# Design review: a minibinder against a Haladaptataceae universal stress protein

A tryptophan on a helix, followed closely by a phenylalanine and a leucine, was the most distinctive residue of this site, which also took in a neighbouring strand and a loop near the N-terminus. The target was a universal stress protein from Haladaptataceae, or possibly one domain of it. All structures and effects on binding described here were computed, not measured.

Target sequence: MGDAMFTRIVIPVASVLDARRTCTAVLPHLDRENSTAHIVHVIEKTRGAPDKASVEQREQYADRIFDTTIETFVNRDFSAFETHLCYGSDVAETILETCETVDATAVVFVTRNTSRWKRFLTGDTALQLITESQVPTIVLPNPEKDSAIDVE

Starting minibinder, 86 residues: NEDEENEENLETIFVFFRGISKEEAKKYVKELPFDKDEIIELKKSKKFKETKKELKKKYPKYKFEGMPFLLKKGGEKRKLYVFIVQ

Structure prediction before any mutation:
């Protein structure tokens, strides 16, 4: 194993909030000289083709996700990242294919609630990555002190 | 000067490995990029055991062998739960 775990990380993001949280949480662990971050958003191919406007809205949302990624990293002087918009019928499988493409050394995401670890386990994509990834899967705590799942 | 931490309030990092031995995982743990001065293996707390049980419940086809650790940096402490998926 020649490469350190954070040499080429894949960060799957499903929302603007995920992008902000995960990029914020992972930054302290990245090495500007030796780390590359690959931000991945998957647009899921669904049954029953959506209309053209719905596809455009999902792609516009992806642009906002990537804008948030860029803002978060650049504001903290980290530029060694790439964004990936992917399309697939199985979100976890698509993420794993991207891991192969970029020769990932780890997959990283954030829990929604660090004090309520059971909510971490309700995400089918996260569990599929944990059980099927050929590289380590890392789950970081939410960088904000408030609960990620705040029912209040 | 604190006793070993069993408190559930500590931030917890999870690392999941697949297809490697316990010895290989321990090598990776030594080289994890998390900012730390010390890494100490902990006893398996109630929270750790519950986490392992929930993983097995959700994915009964897999085994999750685990090792809890404490990461220390100056006066700050974090937990690290390492699982090997088998």
């Amino acid at each position: 194993m020649g490469d350190a775990m954070f040499t080429r990380i894949v960060i799957p993001v499903a929302s603007v909030l995920d992008a902000r949280r995960t990029c914020t949480a992972v930054l302290p662990h990245l090495d500007r000289e030796n780390s590359t971050a690959h931000i991945v958003h998957v647009i899921e191919k669904t049954r029953g083709a959506p209309d053209k406007a719905s596809v455009e809205q999902r792609e516009q949302y992806a642009d906002r996700i990537f804008d948030t990624t860029i803002e978060t990293f650049v504001n903290r002087d980290f530029s060694a990242f790439e964004t990936h918009l992917c399309y697939g019928s199985d979100v976890a499988e698509t993420i794993l294919e991207t891991c192969e493409t970029v020769d990932a050394t780890a997959v990283v995401f954030v829990t929604r609630n660090t004090s309520r670890w059971k909510r971490f386990l309700t995400g089918d994509t996260a569990l599929q990555l944990i059980t099927e990834s050929q590289v380590p899967t890392i789950v970081l705590p939410n960088p904000e002190k408030d609960s990620a799942i705040d029912v209040e | 000067n604190e006793d070993e931490e069993n408190e559930e309030n500590l931030e917890t990092i999870f690392v999941f490995f697949r297809g490697i031995s316990k010895e290989e995982a321990k090598k990776y743990v030594k080289e994890l990029p998390f900012d730390k001065d010390e890494i100490i293996e902990l006893k398996k707390s109630k929270k750790f055991k519950e986490t392992k049980k929930e993983l097995k419940k959700k994915y009964p086809k897999y085994k999750f062998e685990g090792m809890p650790f404490l990461l220390k940096k100056g006066g700050e402490k974090r937990k690290l739960y390492v699982f090997i998926v088998q």

In the starting model, the binder's first strand paired with target residues Thr137 to Val139. Its second helix lay against the target's Trp117 and Leu121, and a loop reached the target's Met5, Phe6 and His29. Each mutant was made from, and compared with, the best design so far, called the reference.

## Glutamine in place of Glu54

Glutamine in place of Glu54, in the binder's second helix, was predicted to leave binding about the same. The glutamate had rested against target Trp117 and Leu121, whereas the glutamine touched Trp117 and Lys118. Removing the charge while keeping the shape seemed only to rearrange local contacts, and the starting design remained the reference.

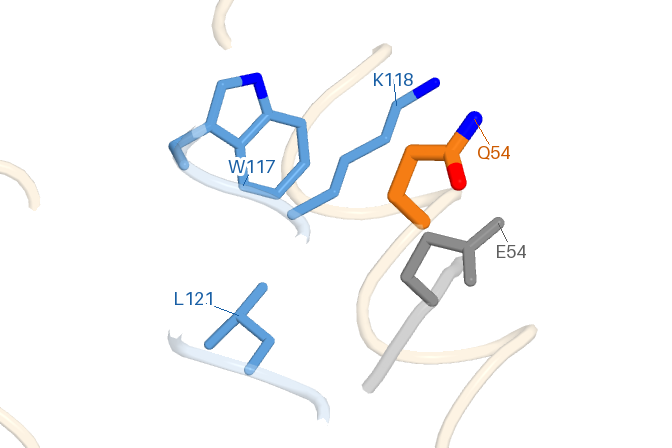
Glutamine in place of binder Glu54, with the old side chain gray, the new one orange, and target Trp117, Lys118 and Leu121 blue. Each close-up shows one of several predicted models, with close polar atoms joined by dashes; the description keeps to bonds found in a majority of the models.

## Histidine in place of Phe34

Predicted binding changed little with histidine in place of Phe34, in a binder loop. The phenyl ring had lain against target His29 and Ile138, but the more polar histidine found no lasting partner. Nearby, binder Glu31 gained a hydrogen bond to the backbone of target Met5, which may have offset the loss. The mutation was not kept.

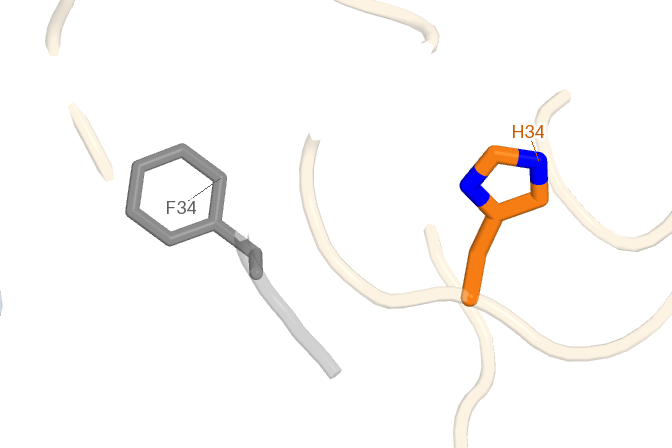
Histidine in place of binder Phe34, with the old binder overlaid on the new pose and no target residue near enough to draw.

## Aspartate in place of Phe16

Aspartate in place of Phe16, in the binder's first strand, was predicted to diminish binding greatly. The phenylalanine had nestled against target Phe120 and Ile130 while its backbone hydrogen-bonded to target Thr137. The mutant could not be placed reliably on the target. A short, charged side chain probably both emptied this hydrophobic spot and resisted burial there, so Phe16 stayed.

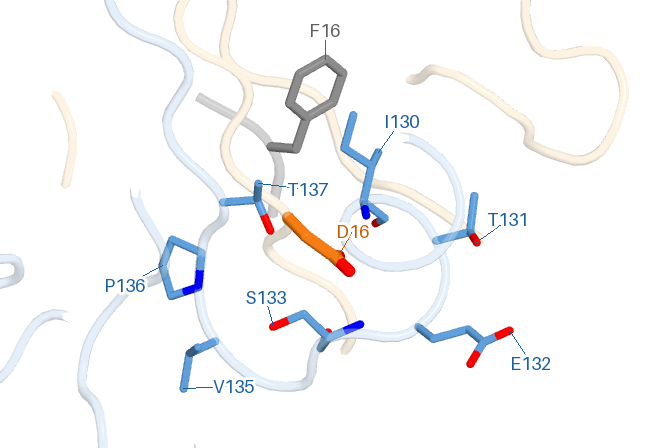
Aspartate in place of binder Phe16, overlaid on the reference pose, with target residues including Ile130, Pro136 and Thr137.

## Glutamate in place of Asp35

With glutamate in place of Asp35, computed binding was essentially unchanged. This binder loop residue had only grazed target His29, and the longer acid made no persistent contact. The position appeared too peripheral for the extra reach to matter, and the aspartate was retained.

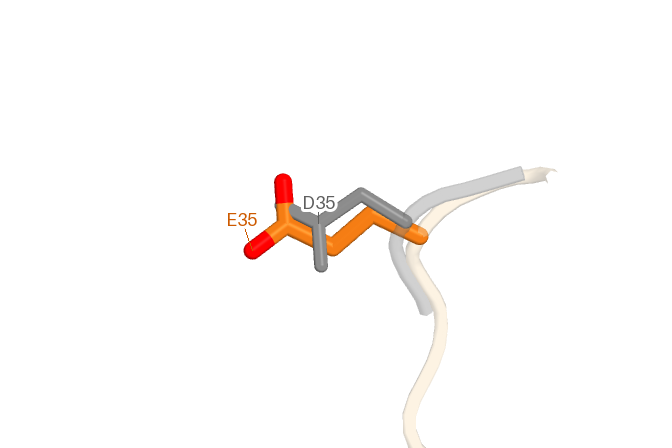
Glutamate in place of binder Asp35, with no target residue near enough to draw.

## Valine in place of Glu54

Valine in place of Glu54 was predicted neither to boost nor to diminish binding. This binder helix position traded target Trp117 and Leu121 for Lys118. Meanwhile, binder Phe14 and Phe16 picked up target Leu121, and binder Glu50 left target Trp117 for a salt bridge with Lys118. The exchanges apparently balanced out, and the reference stood.

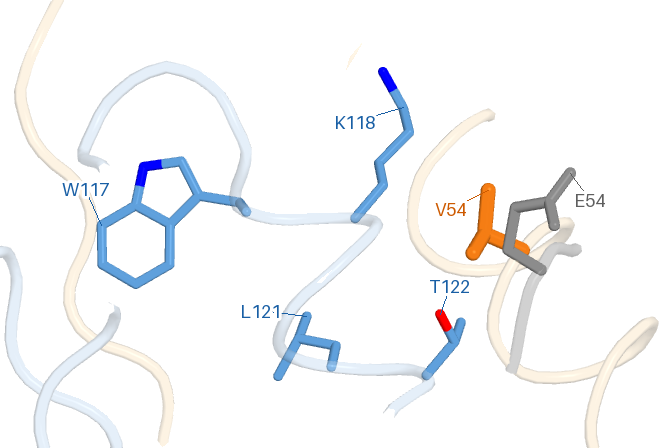
Valine in place of binder Glu54, beside target Trp117, Lys118, Leu121 and Thr122.

## Leucine in place of Arg18

Leucine in place of Arg18, in the binder's first strand, was predicted to diminish binding sharply. The arginine had lain along target Thr131 and Glu132 and hydrogen-bonded to the backbone of Thr131, Glu132 and Ser133. With leucine, no dependable model of the complex emerged. Carbonyls at the end of a helix suit a positively charged hydrogen-bond donor, so leucine's inability to serve as one was a plausible cause. Arg18 was retained.

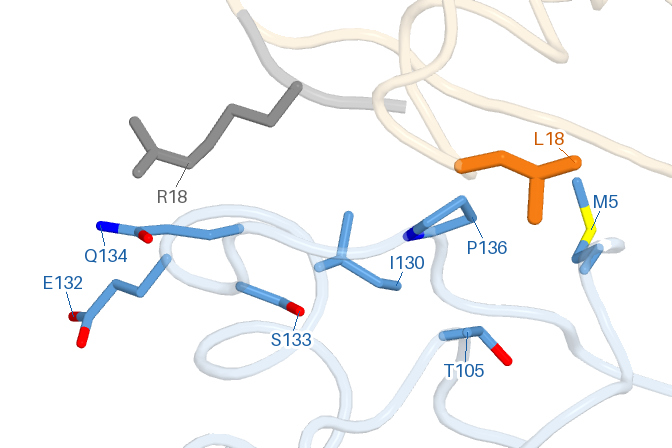
Leucine in place of binder Arg18, overlaid on the reference pose, with target residues including Glu132, Ser133 and Gln134.

## Aspartate in place of Asn6

Aspartate in place of Asn6 had no appreciable effect on predicted binding. Neither residue engaged the target consistently from the binder's N-terminal loop, so the added charge probably faced solvent. The mutation was set aside.

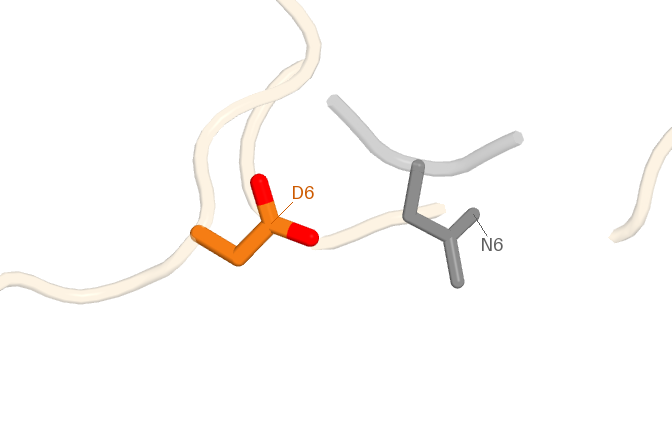
Aspartate in place of binder Asn6, with the old binder overlaid on the new pose and no target residue near enough to draw.

## Methionine in place of Ile13

Modelled binding held level with methionine in place of Ile13, in the binder's first strand. Isoleucine had contacted target Leu140 and Pro141; the longer, more flexible methionine kept Leu140 and reached target Phe6 and Ile138. One set of hydrophobic contacts seemed as useful as the other, and the reference was unchanged.

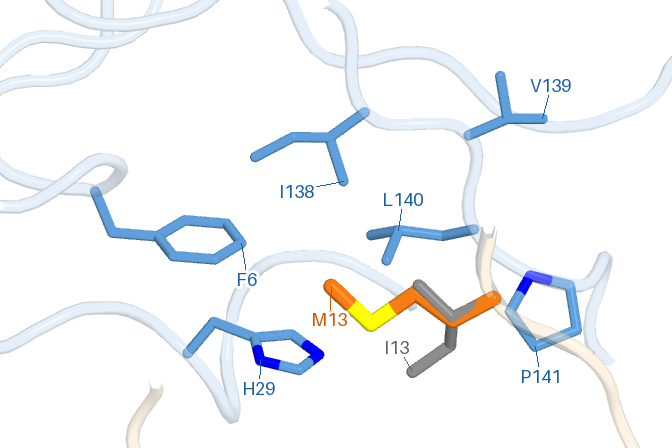
Methionine in place of binder Ile13, among target Phe6, His29 and Ile138 to Pro141.

## Leucine in place of Ile13

Leucine in place of Ile13 was predicted to be neutral for binding. It met the same target residues as the isoleucine, Leu140 and Pro141, suggesting that this surface was indifferent to where the side chain branched. The binder kept its isoleucine.

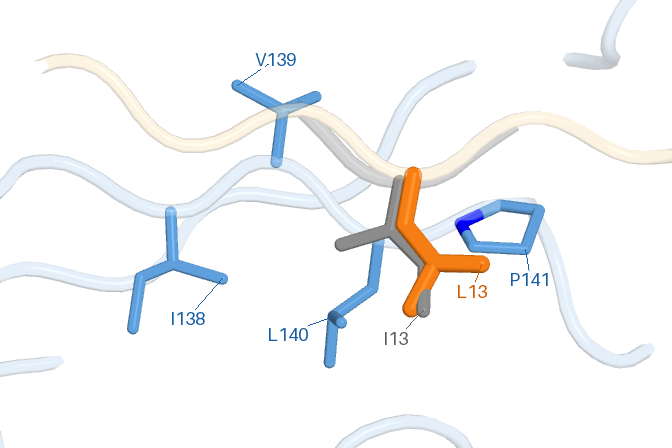
Leucine in place of binder Ile13, alongside target Ile138 to Pro141.

## Isoleucine in place of Phe14

Isoleucine in place of Phe14, in the binder's first strand, was predicted to diminish binding by a large margin. The phenylalanine had pressed against target Val139 and shared a backbone hydrogen bond with it. Isoleucine only brushed target Trp117, Thr137 and Val139, the hydrogen bond was gone, and the binder shifted on the target. Hydrophobicity alone was apparently insufficient, perhaps because the broad ring helped seat the paired strands. The mutation was dropped.

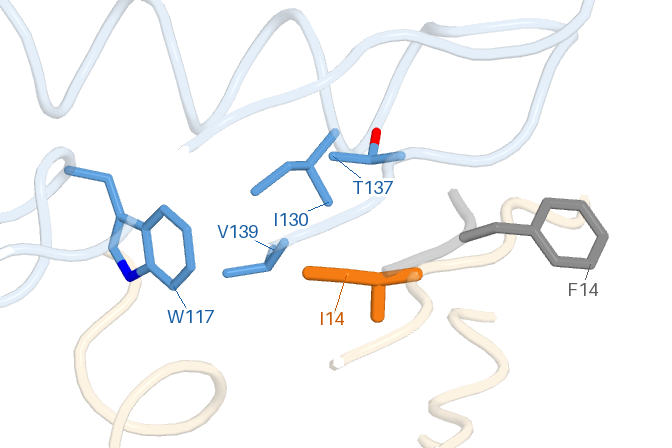
Isoleucine in place of binder Phe14, with the old binder overlaid on the new pose, near target Trp117, Ile130, Thr137 and Val139.

## Arginine in place of Tyr28

Arginine in place of Tyr28, in the binder's first helix, was predicted to boost binding. The tyrosine had scarcely reached target Met1, whereas the arginine settled against target Met5. Elsewhere, binder Phe14 gained contact with target Trp117, and binder Phe34 with target Leu140. Arginine's long, flexible stem may have fitted the methionine better than a rigid ring could. This mutant became the reference.

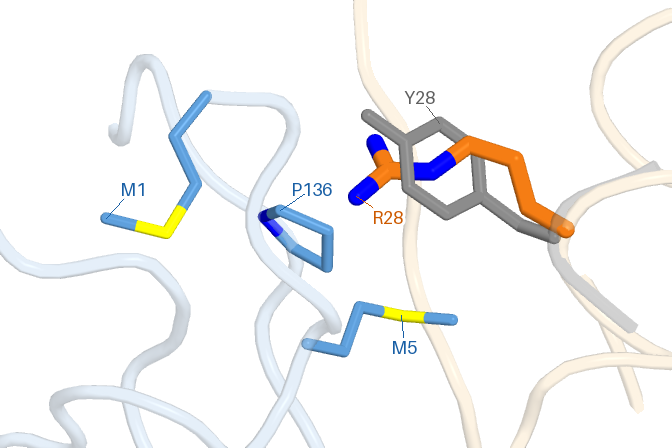
Arginine in place of binder Tyr28, near target Met1, Met5 and Pro136.

## Lysine in place of Tyr59

Lysine in place of Tyr59, in the loop after the binder's second helix, gave a predicted boost in binding. In the Arg28 reference, the tyrosine touched only target Leu127. Lysine spanned target Leu127 and Thr131, and binder Phe64 also came against that threonine. The slimmer side chain may have let this part of the binder sit more closely on the target helix. The new reference carried both Arg28 and Lys59.

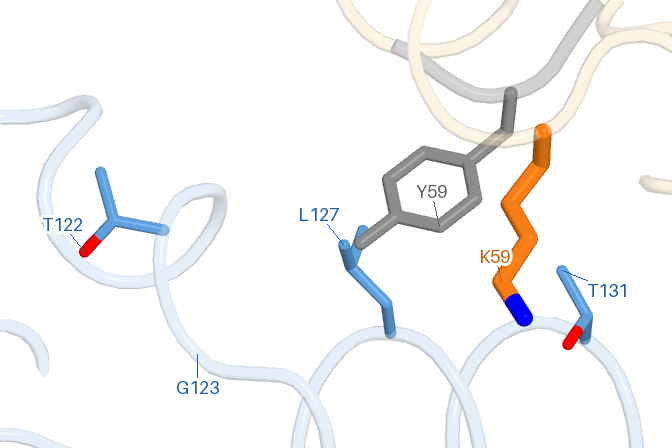
Lysine in place of binder Tyr59, near target Thr122, Gly123, Leu127 and Thr131.

## Aspartate in place of Tyr81

Aspartate in place of Tyr81, in the binder's fourth strand, left predicted binding much as it was. Neither side chain held a stable contact with the target, which probably explained why so drastic a chemical change was tolerated. It was not carried forward.

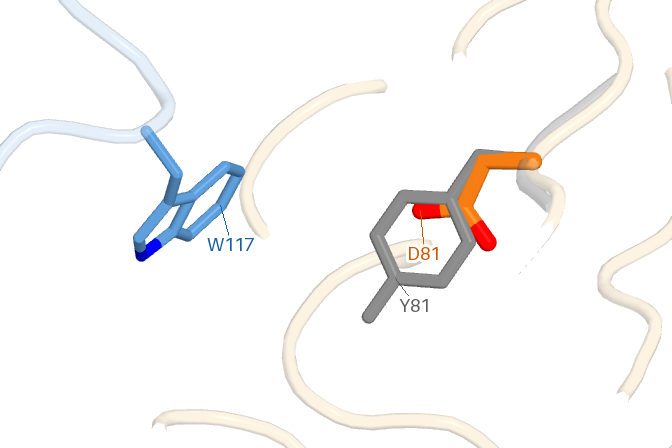
Aspartate in place of binder Tyr81, shown with target Trp117.

## Alanine in place of Ile13

Binding was predicted to hold steady with alanine in place of Ile13. The binder's contacts here with target Leu140 and Pro141 dwindled to a light touch. Together with the methionine and leucine mutants, this suggested that the side chain contributed little despite lying in the interface. The reference stood.

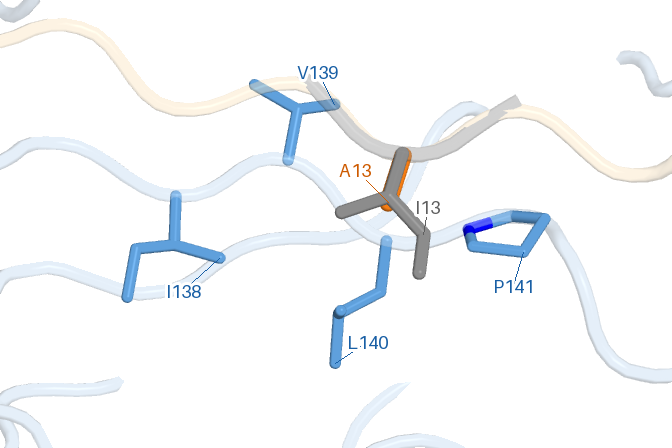
Alanine in place of binder Ile13, facing target Ile138 to Pro141.

## Lysine in place of Glu54

Lysine in place of Glu54 made little difference to computed binding. In the current reference, this binder helix residue leaned on target Leu121, and the lysine did likewise. Since acidic, neutral and basic residues had all fared alike here, charge seemed unimportant. Glu54 remained.

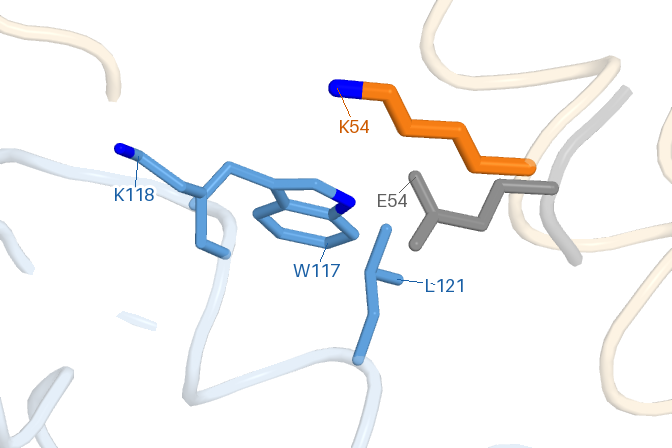
Lysine in place of binder Glu54, beside target Trp117, Lys118 and Leu121.

## Asparagine in place of Tyr62

For asparagine in place of Tyr62, in a binder loop, the prediction was no real change in binding. Asparagine kept the contact with target Thr131 but lacked the tyrosine's hydrogen bond to target Glu132. That bond may have been worth little, as is common when water can compete for both partners. The mutation was not adopted.

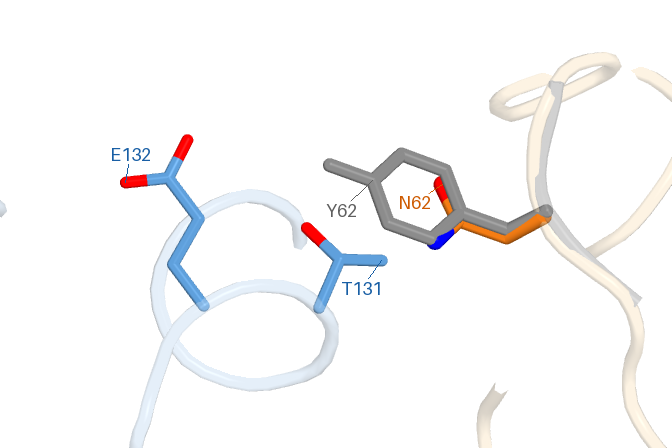
Asparagine in place of binder Tyr62, next to target Thr131 and Glu132.

## Phenylalanine in place of Ile13

Phenylalanine in place of Ile13 left the binder level with the reference in predicted binding. The ring preserved the contacts with target Leu140 and Pro141 and added target His29. Extra bulk thus brought no clear benefit, just as trimming had brought no clear cost, and Ile13 stayed.

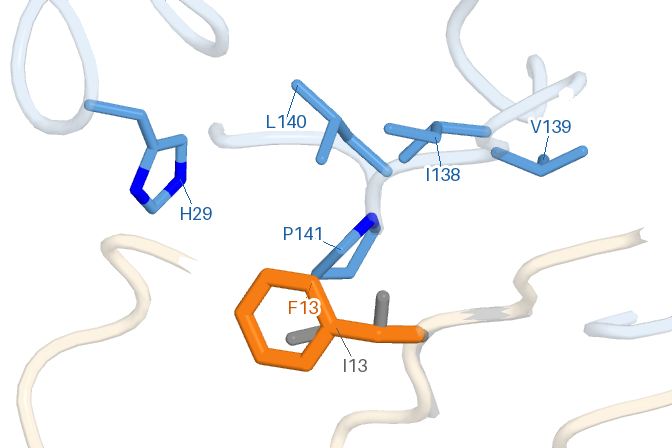
Phenylalanine in place of binder Ile13, near target His29 and Ile138 to Pro141.

## Lysine in place of Glu11

Lysine in place of Glu11, in the loop before the binder's first strand, was predicted to leave binding largely unaltered. Both residues rested on target Pro141, and lysine added a hydrogen bond to the backbone of target Asn142. At the rim of the site, that bond may have been too exposed to help. The mutation was not kept.

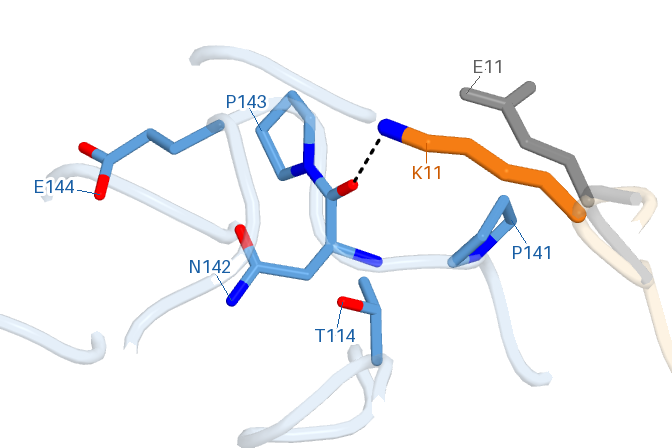
Lysine in place of binder Glu11, near target Thr114 and Pro141 to Glu144.

## The final design and what the target favored

The best design overall carried arginine in place of Tyr28 and lysine in place of Tyr59, and was predicted to bind better than the start, with a confidently modelled interface.

Final sequence: NEDEENEENLETIFVFFRGISKEEAKKRVKELPFDKDEIIELKKSKKFKETKKELKKKKPKYKFEGMPFLLKKGGEKRKLYVFIVQ

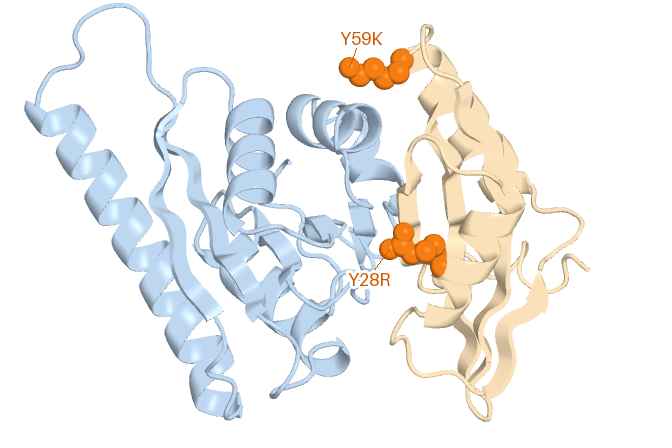
The whole final complex, with the target pale blue, the binder pale orange, and the side chains of binder Arg28 and Lys59 as orange spheres.

Above all, the predictions favored a binder strand paired with target Thr137 to Val139 and bearing aromatic rings at positions 14 and 16. In the final model, binder Phe14 met target Trp117, Phe120 and Val139, while binder Phe16 met target Phe120, Ile130 and Thr137. They also favored arginine at binder position 18, hydrogen-bonded to the target backbone at Glu132. The substitutions to avoid were isoleucine at 14, aspartate at 16 and leucine at 18, although only one replacement was tried at each.

Around that strand, the predictions preferred long, flexible, basic side chains to tyrosine at binder position 28, against target Met5, and at binder position 59, against target Leu127 and Thr131. Neither formed a salt bridge with the target, so shape may have mattered more than charge. Binder positions 13 and 54 accepted varied side chains, and the single mutations at 6, 11, 34, 35, 62 and 81 changed little. An added contact at a tolerant position was not in itself enough to boost predicted binding.